# Shaping a nanobody interface against a mercuric ion binding protein

The surface considered here belongs to a mercuric ion binding protein from *Aquisalimonas*. It comprises a cysteine-bearing loop, the helix that follows it, and a neighbouring strand end and loop. A 122-residue nanobody (VHH) covers this patch. Every structure and outcome described below is computed, and none rests on a binding measurement.

Target sequence: MKTFTTNAVLATLIGLSWAAAAQGAERTVTLEVEGMTCVTCPYMVEQSLKGVDGVVDASASMETGTAEVTFDDKRAEVEALTSATANAGFPSRVHE

Starting nanobody: QVQLQESGGGSVQAGGSLKLSCAASGRTISIYPMGWFRQAPGQDREFVATIDIDGSTYYADSVKGRFTISRDNAKNTGYLQMNSLKPEDTAVYYCAAEITDDDGSGGPQMYWGQGTQVTVSS

Co-folded model of the target and the binder:
């Protein structure tokens, strides 16, 4: 006589590990960037931005003095973007 | 006075190759940073590649592995070898140089060529 009820609760753990992949909130902002006055300056700005965790893409224009940054807004904050360019020697602010 | 003259643009099918030249006159460019930029219709001029005075090269991610910047100091000429061309590479390509006066009294100044059209058809 056995009364073992085997309830497989382990299936719920698999479901939990699966759910994290559904949330990608990509946001694009434009920064006004100062001091892009050299042939390599746009590259340096782009690399400083791409070094921020959560940045998907960055494109700098010395013609307009701006950079467009696409990022996961759950992994990166705008303050991290402007700090990155400032640390590279290019002060910036969000273009509204 | 410094003058930059691009050549080598044209039309090519996707997957093709072009080599752009940037001939400089008035100053030797081998001791100055130089680069290539491009502007597609309705877009801002964007960075493509630079070569620094020490020979270090830098590329936009969109062209890395396909484009090679170089220069020939004896000819006072810079080059952009463009391989595996795509329709999205269609643009006017500009040569640029960052040049400082011989006496060092002024800061570096940017000089631009007139641009050369590159058209990549699919």
């Amino acid at each position: 006589m056995k009364t073992f009820t085997t309830n497989a609760v382990l299936a719920t753990l698999i479901g939990l590990s699966w759910a994290a992949a559904a949330q990608g909130a990509e946001r694009t902002v434009t920064l006004e960037v100062e001091g892009m006055t050299c042939v390599t300056c746009p590259y340096m700005v782009e690399q400083s931005l791409k070094g921020v965790d959560g940045v998907v893409d960055a494109s700098a224009s010395m013609e307009t003095g701006t950079a467009e940054v696409t990022f996961d807004d759950k992994r990166a904050e705008v303050e991290a973007l402007t700090s990155a360019t400032a640390n590279a020697g290019f002060p910036s602010r969000v273009h509204e | 006075q410094v003058q930059l003259q691009e050549s080598g643009g044209g039309s090519v099918q996707a997957g093709g190759s072009l080599k752009l030249s940037c001939a400089a006159s008035g100053r030797t460019i081998s001791i100055y940073p130089m680069g290539w930029f491009r502007q597609a219709p309705g877009q801002d001029r964007e960075f493509v590649a630079t070569i620094d005075i020490d020979g270090s090269t830098y590329y936009a991610d969109s062209v890395k592995g396909r484009f090679t910047i170089s220069r020939d100091n004896a000819k006072n000429t810079g080059y952009l070898q463009m391989n595996s061309l795509k329709p999205e590479d269609t643009a006017v390509y500009y040569c640029a140089a960052e040049i400082t006066d011989d006496d060092g009294s002024g800061g570096p100044q940017m000089y631009w060529g007139q641009g050369t059209q590159v058209t990549v058809s699919s």

Residues are numbered sequentially along each chain, without an antibody numbering scheme. In the starting model, binder E98 and M110 of CDR3 lie against target C38 and V39, while framework F37 bridges target V39, P42 and M62. Binder F47 and Y58 meet target Y43 on the helix. Among the polar contacts, binder D44 hydrogen-bonds to target S61 and T64, binder R45 makes a backbone hydrogen bond with target E63, and binder D61 forms a salt bridge with target K50.

All mutations are in the binder and are chosen by a script. Each trial starts from, and is compared with, the best design so far, called the baseline.

## 1. P33→Y

P33, in CDR1, only grazes target V39. The sequence containing P33→Y is predicted to bind the target far more loosely. No reliable binding geometry emerges, so new contacts cannot be assigned, but a tyrosine ring may be too large for the space beside target V39.

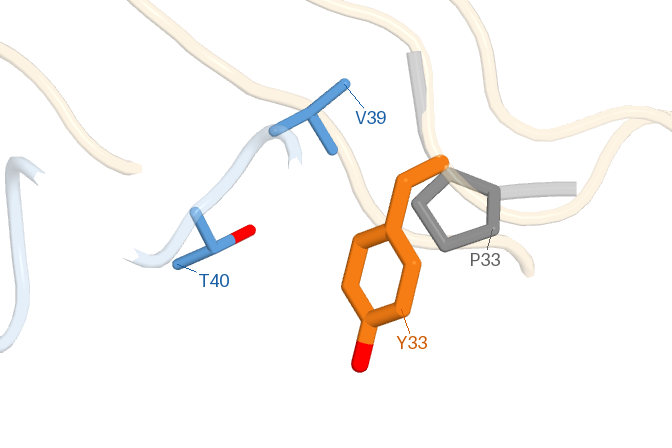
P33→Y overlaid on the baseline pose, with the old side chain in gray, the new one in orange, and target V39 and T40 in blue. Throughout, dashed lines are the polar contacts of just the one model drawn; a bond that most other predictions lack is treated as absent in the text.

## 2. P33→V and A97→L

Both P33 and the CDR3 residue A97 make marginal contact with target V39. For the variant with P33→V and A97→L, predicted binding deteriorates sharply. The binder cannot be placed with confidence. Added bulk may crowd the target valine, although this trial cannot separate the two mutations.

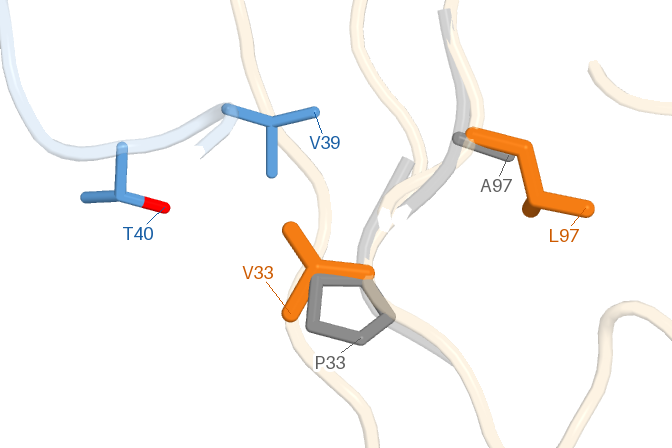
P33→V and A97→L on the baseline pose, beside target V39 and T40.

## 3. G35→F and T50→S

G35 of CDR1 lies just within reach of target V39, and T50 of CDR2 rests against it. With G35→F and T50→S, modelled recognition of the target is much poorer than in the baseline. The complex is poorly defined. A ring where there was no side chain could obstruct the target loop, but neither mutation is isolated here.

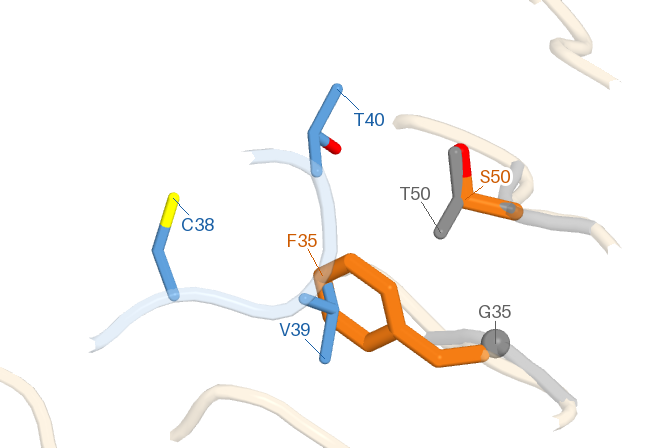
G35→F and T50→S on the baseline pose, with target C38, V39 and T40.

## 4. G35→N and Y58→N

Asparagine replaces both G35, which brushes target V39, and Y58 of CDR2, which lies against target T40 and Y43. The pair greatly impairs predicted binding. With no dependable structure to inspect, crowding at binder position 35 and lost packing against the target helix both remain possible causes.

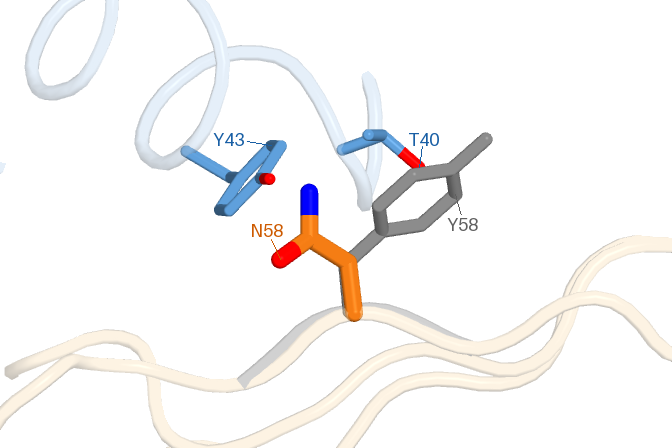
Y58→N on the baseline pose, near target T40 and Y43.

## 5. P33→S and E98→M

P33 skims target V39, whereas E98 packs against both C38 and V39 of the target loop. Together, P33→S and E98→M are expected to leave the binder binding far less tightly. The model settles on no convincing arrangement. Loss of the proline's rigidity, of the glutamate's carboxylate, or of both may be responsible.

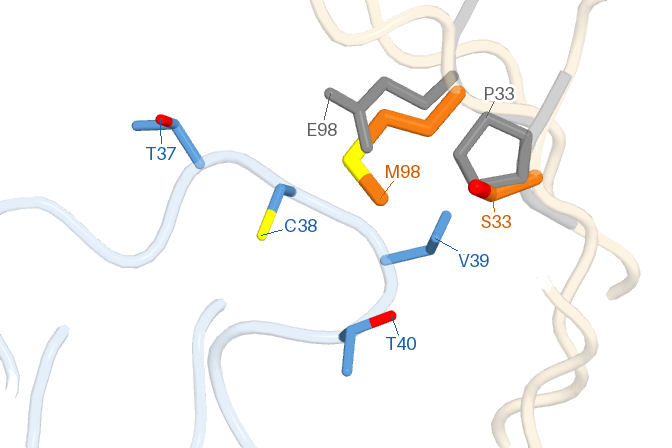
E98→M and P33→S on the baseline pose, with target T37, C38, V39 and T40.

## 6. T50→I

T50→I exchanges the threonine lying against target V39 for a larger, wholly nonpolar side chain. This sequence is predicted to bind more loosely, and the starting design remains the baseline. The variant's contacts are uncertain. Isoleucine is chemically a good partner for valine, so the loss suggests a shortage of room.

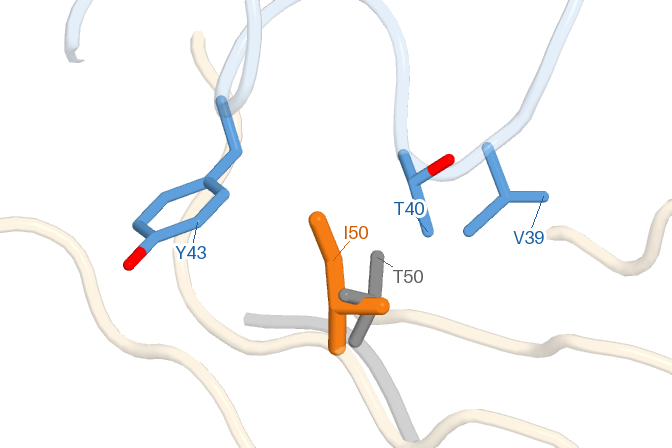
T50→I with target V39, T40 and Y43.

## 7. T28→P, Y58→P and E98→D

T28 of CDR1 has no persistent target contact, Y58 meets target T40 and Y43, and E98 meets target C38 and V39. For the variant with T28→P, Y58→P and E98→D, predicted binding improves, and all three mutations enter the baseline.

Binder P28 also lacks a lasting contact, and P58 retains only target Y43. D98 preserves the packing of the glutamate and adds a hydrogen bond to the backbone of target V39. Being one methylene shorter, aspartate plausibly holds its carboxylate at a better distance from the backbone amide, although the prolines may also contribute.

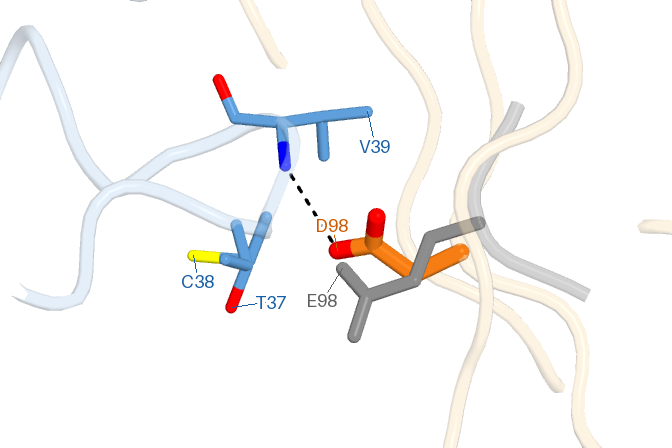
E98→D with target T37, C38 and V39.

## 8. P58→Y and D98→Q

P58→Y restores tyrosine beside target Y43, while D98→Q replaces the aspartate bonded to the backbone of target V39. In this variant, computed recognition is far poorer than in the baseline. No trustworthy pose is found. Since the starting interface accommodates Y58, suspicion falls on the longer, uncharged glutamine.

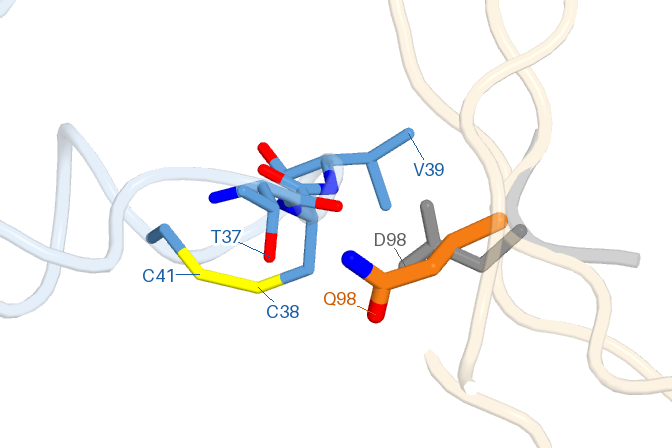
D98→Q on the baseline pose, with target T37, C38, V39 and C41.

## 9. S56→G, P58→F and D98→G

S56 of CDR2 has no regular partner on the target, P58 leans on target Y43, and D98 engages target C38 and V39. The combination of S56→G, P58→F and D98→G severely impairs predicted binding. The new interface is unresolved. Glycine cannot supply the aspartate's side-chain hydrogen bond, and the added glycines may loosen their loops, but the effects cannot be apportioned.

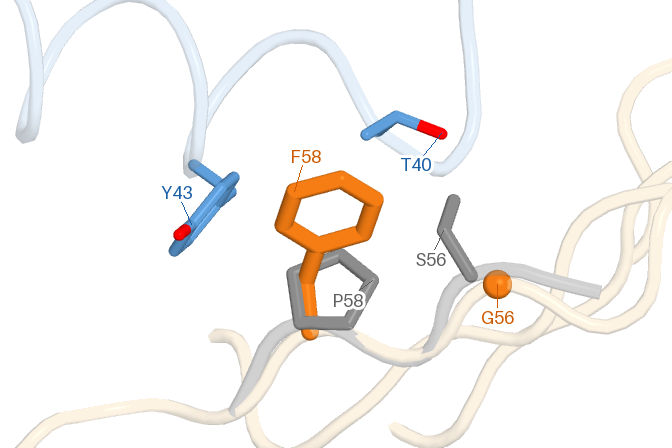
P58→F and S56→G on the baseline pose, with target T40 and Y43.

## 10. D98→Y

D98, which packs against the target loop and hydrogen-bonds to its backbone, now changes alone. D98→Y is predicted to leave the binder holding the target much less tightly. Although no clear pose results, the loss belongs to this position. A bulky aromatic residue probably cannot fit where the short carboxylate meets the backbone.

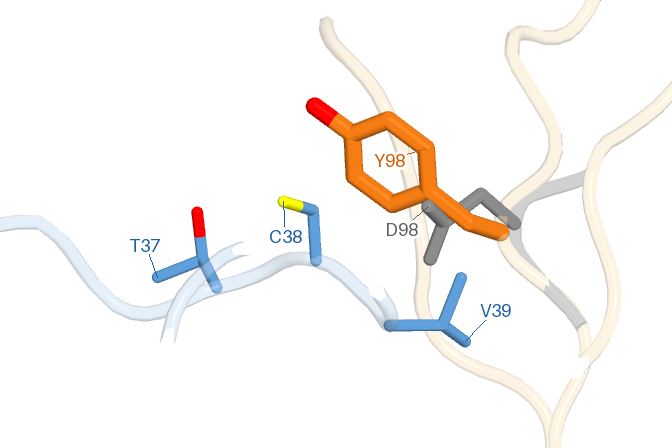
D98→Y on the baseline pose, beside target T37, C38 and V39.

## 11. T50→S

In the current baseline, binder T50 presses against target V39 and T40, and T50→S removes its methyl group. The resulting sequence is predicted to bind more tightly and becomes the baseline. S50 trades that packing for a hydrogen bond to target T40. The gain may come from this bond, from relief of crowding, or from both. It also points to G35→F as the likelier cause of the loss in trial 3.

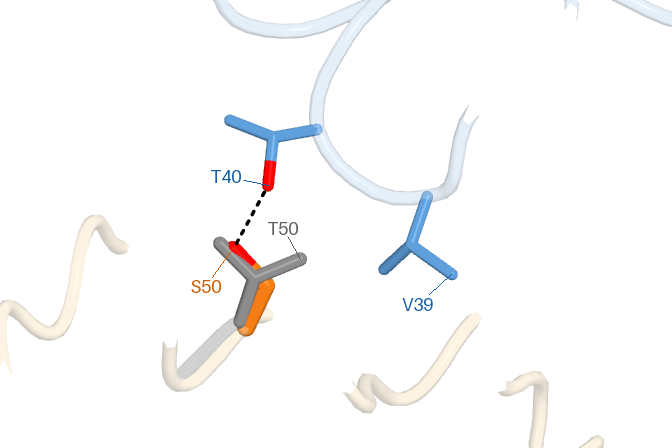
T50→S with target V39 and T40.

## 12. A97→L

A97→L enlarges a CDR3 residue that lightly touches target V39. For this variant, modelled binding deteriorates greatly. Despite its size, L97 makes no sustained target contact, while binder P108 newly meets target T37. This suggests that leucine displaces CDR3 or shifts the binder on the target, and the same mutation could account for the loss in trial 2.

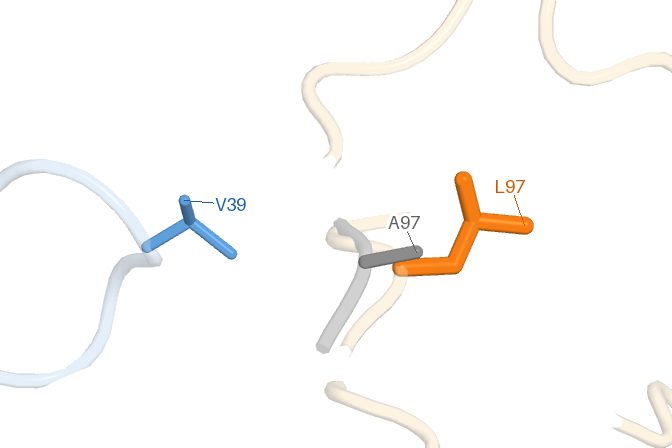
A97→L with target V39.

## 13. P33→V and S50→A

P33 has only a glancing contact with target V39, and S50 hydrogen-bonds to target T40. With P33→V and S50→A, predicted recognition is improved over the baseline, and both mutations are carried forward.

V33 now packs against target V39, while A50 just brushes target V39 and T40. The serine hydrogen bond is thus dispensable in this setting. A small residue at position 50 may leave the target valine room to settle against a new hydrophobic partner, though neither mutation can be credited alone.

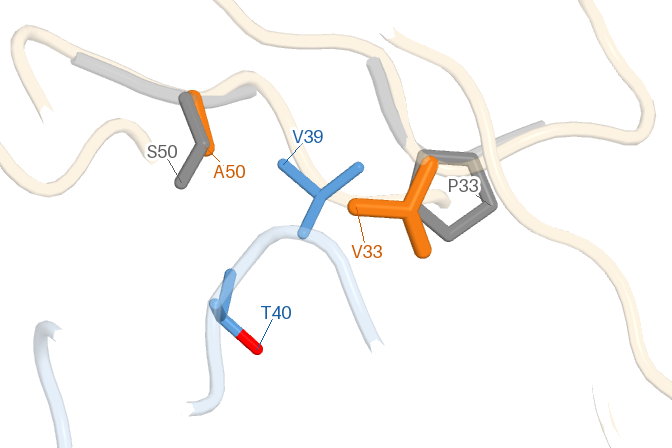
S50→A and P33→V with target V39 and T40.

## 14. Y59→I

Y59, in CDR2, scarcely reaches target Y43. Y59→I does not appreciably move predicted binding, and it is not retained. I59 makes an equally faint contact, which suggests that the aromatic ring here contributes little to the interface.

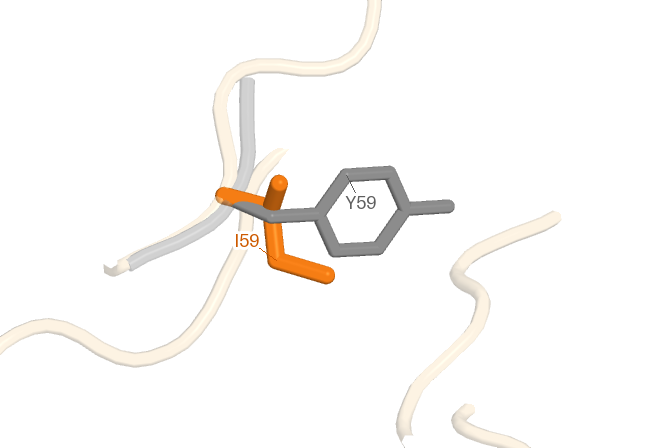
Y59→I, with no target residue near enough to be drawn.

## 15. G35→R, Y59→M and M110→W

G35 and Y59 lightly touch target V39 and Y43, respectively, while M110 extends across target T37, C38, V39 and M62. Together, G35→R, Y59→M and M110→W are expected to leave binding far weaker. The binder has no well-defined placement. Given the tolerance of position 59 for isoleucine, the bulky arginine and tryptophan near the target loop are the likelier causes.

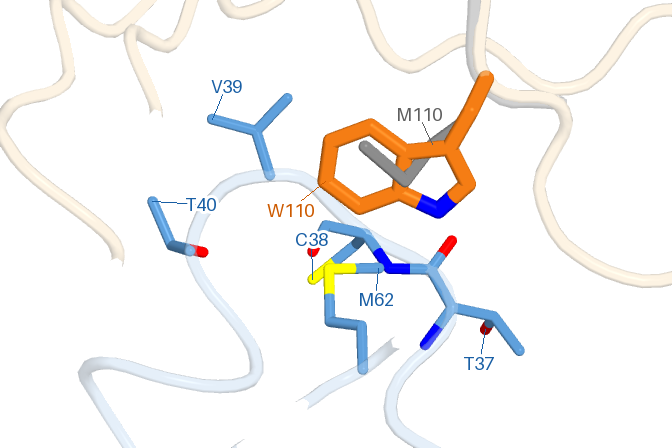
M110→W on the baseline pose, with target T37, C38, V39, T40 and M62.

## 16. M34→I, G35→K and D98→L

M34 and G35 of CDR1 both graze target V39, whose backbone bonds to binder D98. The sequence containing M34→I, G35→K and D98→L is predicted to bind much more loosely. Its contacts cannot be read reliably. Leucine forfeits the side-chain hydrogen bond and lysine brings length and charge toward a nonpolar residue, so either could explain the loss.

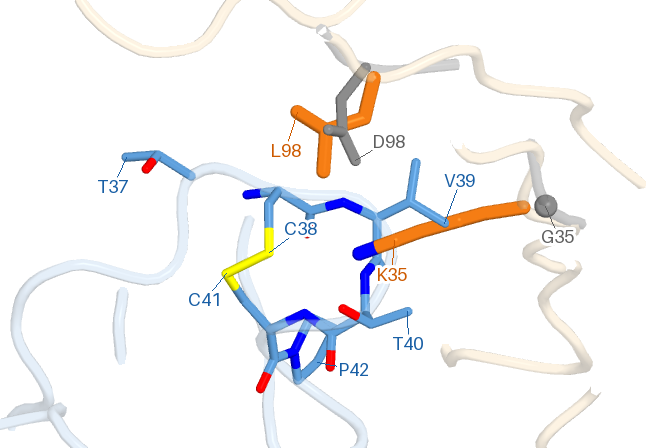
D98→L and G35→K on the baseline pose, with target residues T37 through P42.

## 17. P28→S and P58→Y

P28 makes no consistent contact with the target, and P58 rests on target Y43. For the variant with P28→S and P58→Y, predicted binding persists essentially unchanged, so the baseline keeps its prolines.

S28 gains no partner, Y58 reaches target T40 as well as Y43, and binder M110 loses its contact with target T37. These changes may offset each other. Neither proline appears essential, which indirectly supports E98→D as the main source of the gain in trial 7.

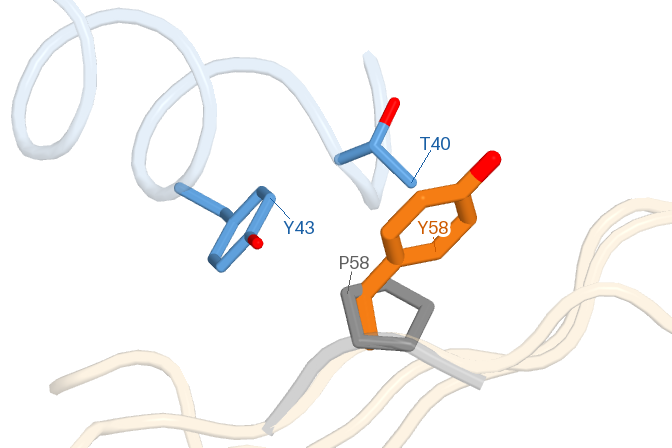
P58→Y with target T40 and Y43.

## 18. G35→A and A97→I

G35→A and A97→I enlarge two small residues on the fringe of target V39. In this variant, predicted recognition is far poorer than in the baseline. No credible complex is obtained. Crowding is again plausible, but because leucine at position 97 is damaging by itself, the cost of alanine at position 35 remains unknown.

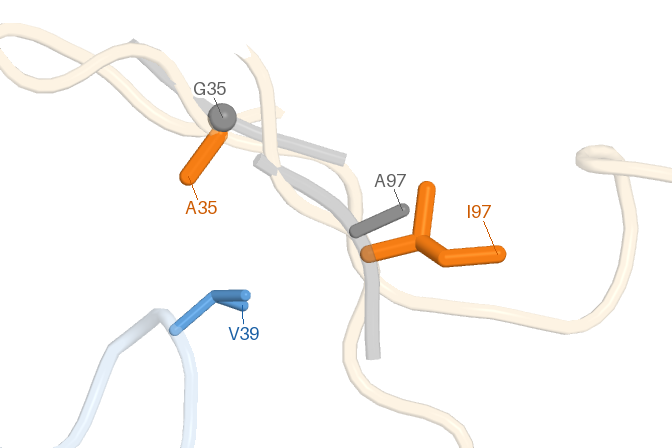
G35→A and A97→I on the baseline pose, beside target V39.

## The resulting design and the target's preferences

The best design overall is that of trial 13, which differs from the start by T28→P, P33→V, T50→A, Y58→P and E98→D. Its predicted binding is far better than that of the starting nanobody, and its interface is modelled with confidence.

Final sequence: QVQLQESGGGSVQAGGSLKLSCAASGRPISIYVMGWFRQAPGQDREFVAAIDIDGSTPYADSVKGRFTISRDNAKNTGYLQMNSLKPEDTAVYYCAADITDDDGSGGPQMYWGQGTQVTVSS

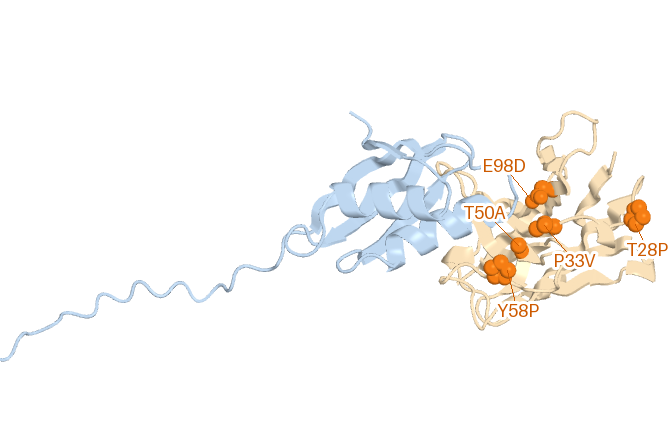
The whole final complex, with the target in pale blue, the binder in pale orange, and side chains that differ from the start as orange spheres.

The predictions favor a binder that encloses target V39 without crowding it. Binder V33, F37 and M110 provide nonpolar packing around this valine, and the latter two also reach target M62. Position 98 favors aspartate, whose short side chain can hydrogen-bond to the backbone of the target loop. Position 50 favors a small residue, either serine or, alongside V33, alanine.

Farther out, binder F47 and P58 cover target Y43. Tyrosine appears to serve about as well at position 58, and position 59 accepts isoleucine. Binder D44, R45 and D61 keep their polar contacts with the target, although the framework is never mutated and its preferences are untested.

The predictions argue most directly against tyrosine at binder positions 33 and 98, isoleucine at 50 and leucine at 97, each unfavorable by itself. Every variant that replaces G35 or M110 also fares much worse, though always with other mutations present. The favored pattern is therefore medium-sized hydrophobic side chains against target V39, an aspartate at its backbone, and small residues at binder positions 35, 50 and 97.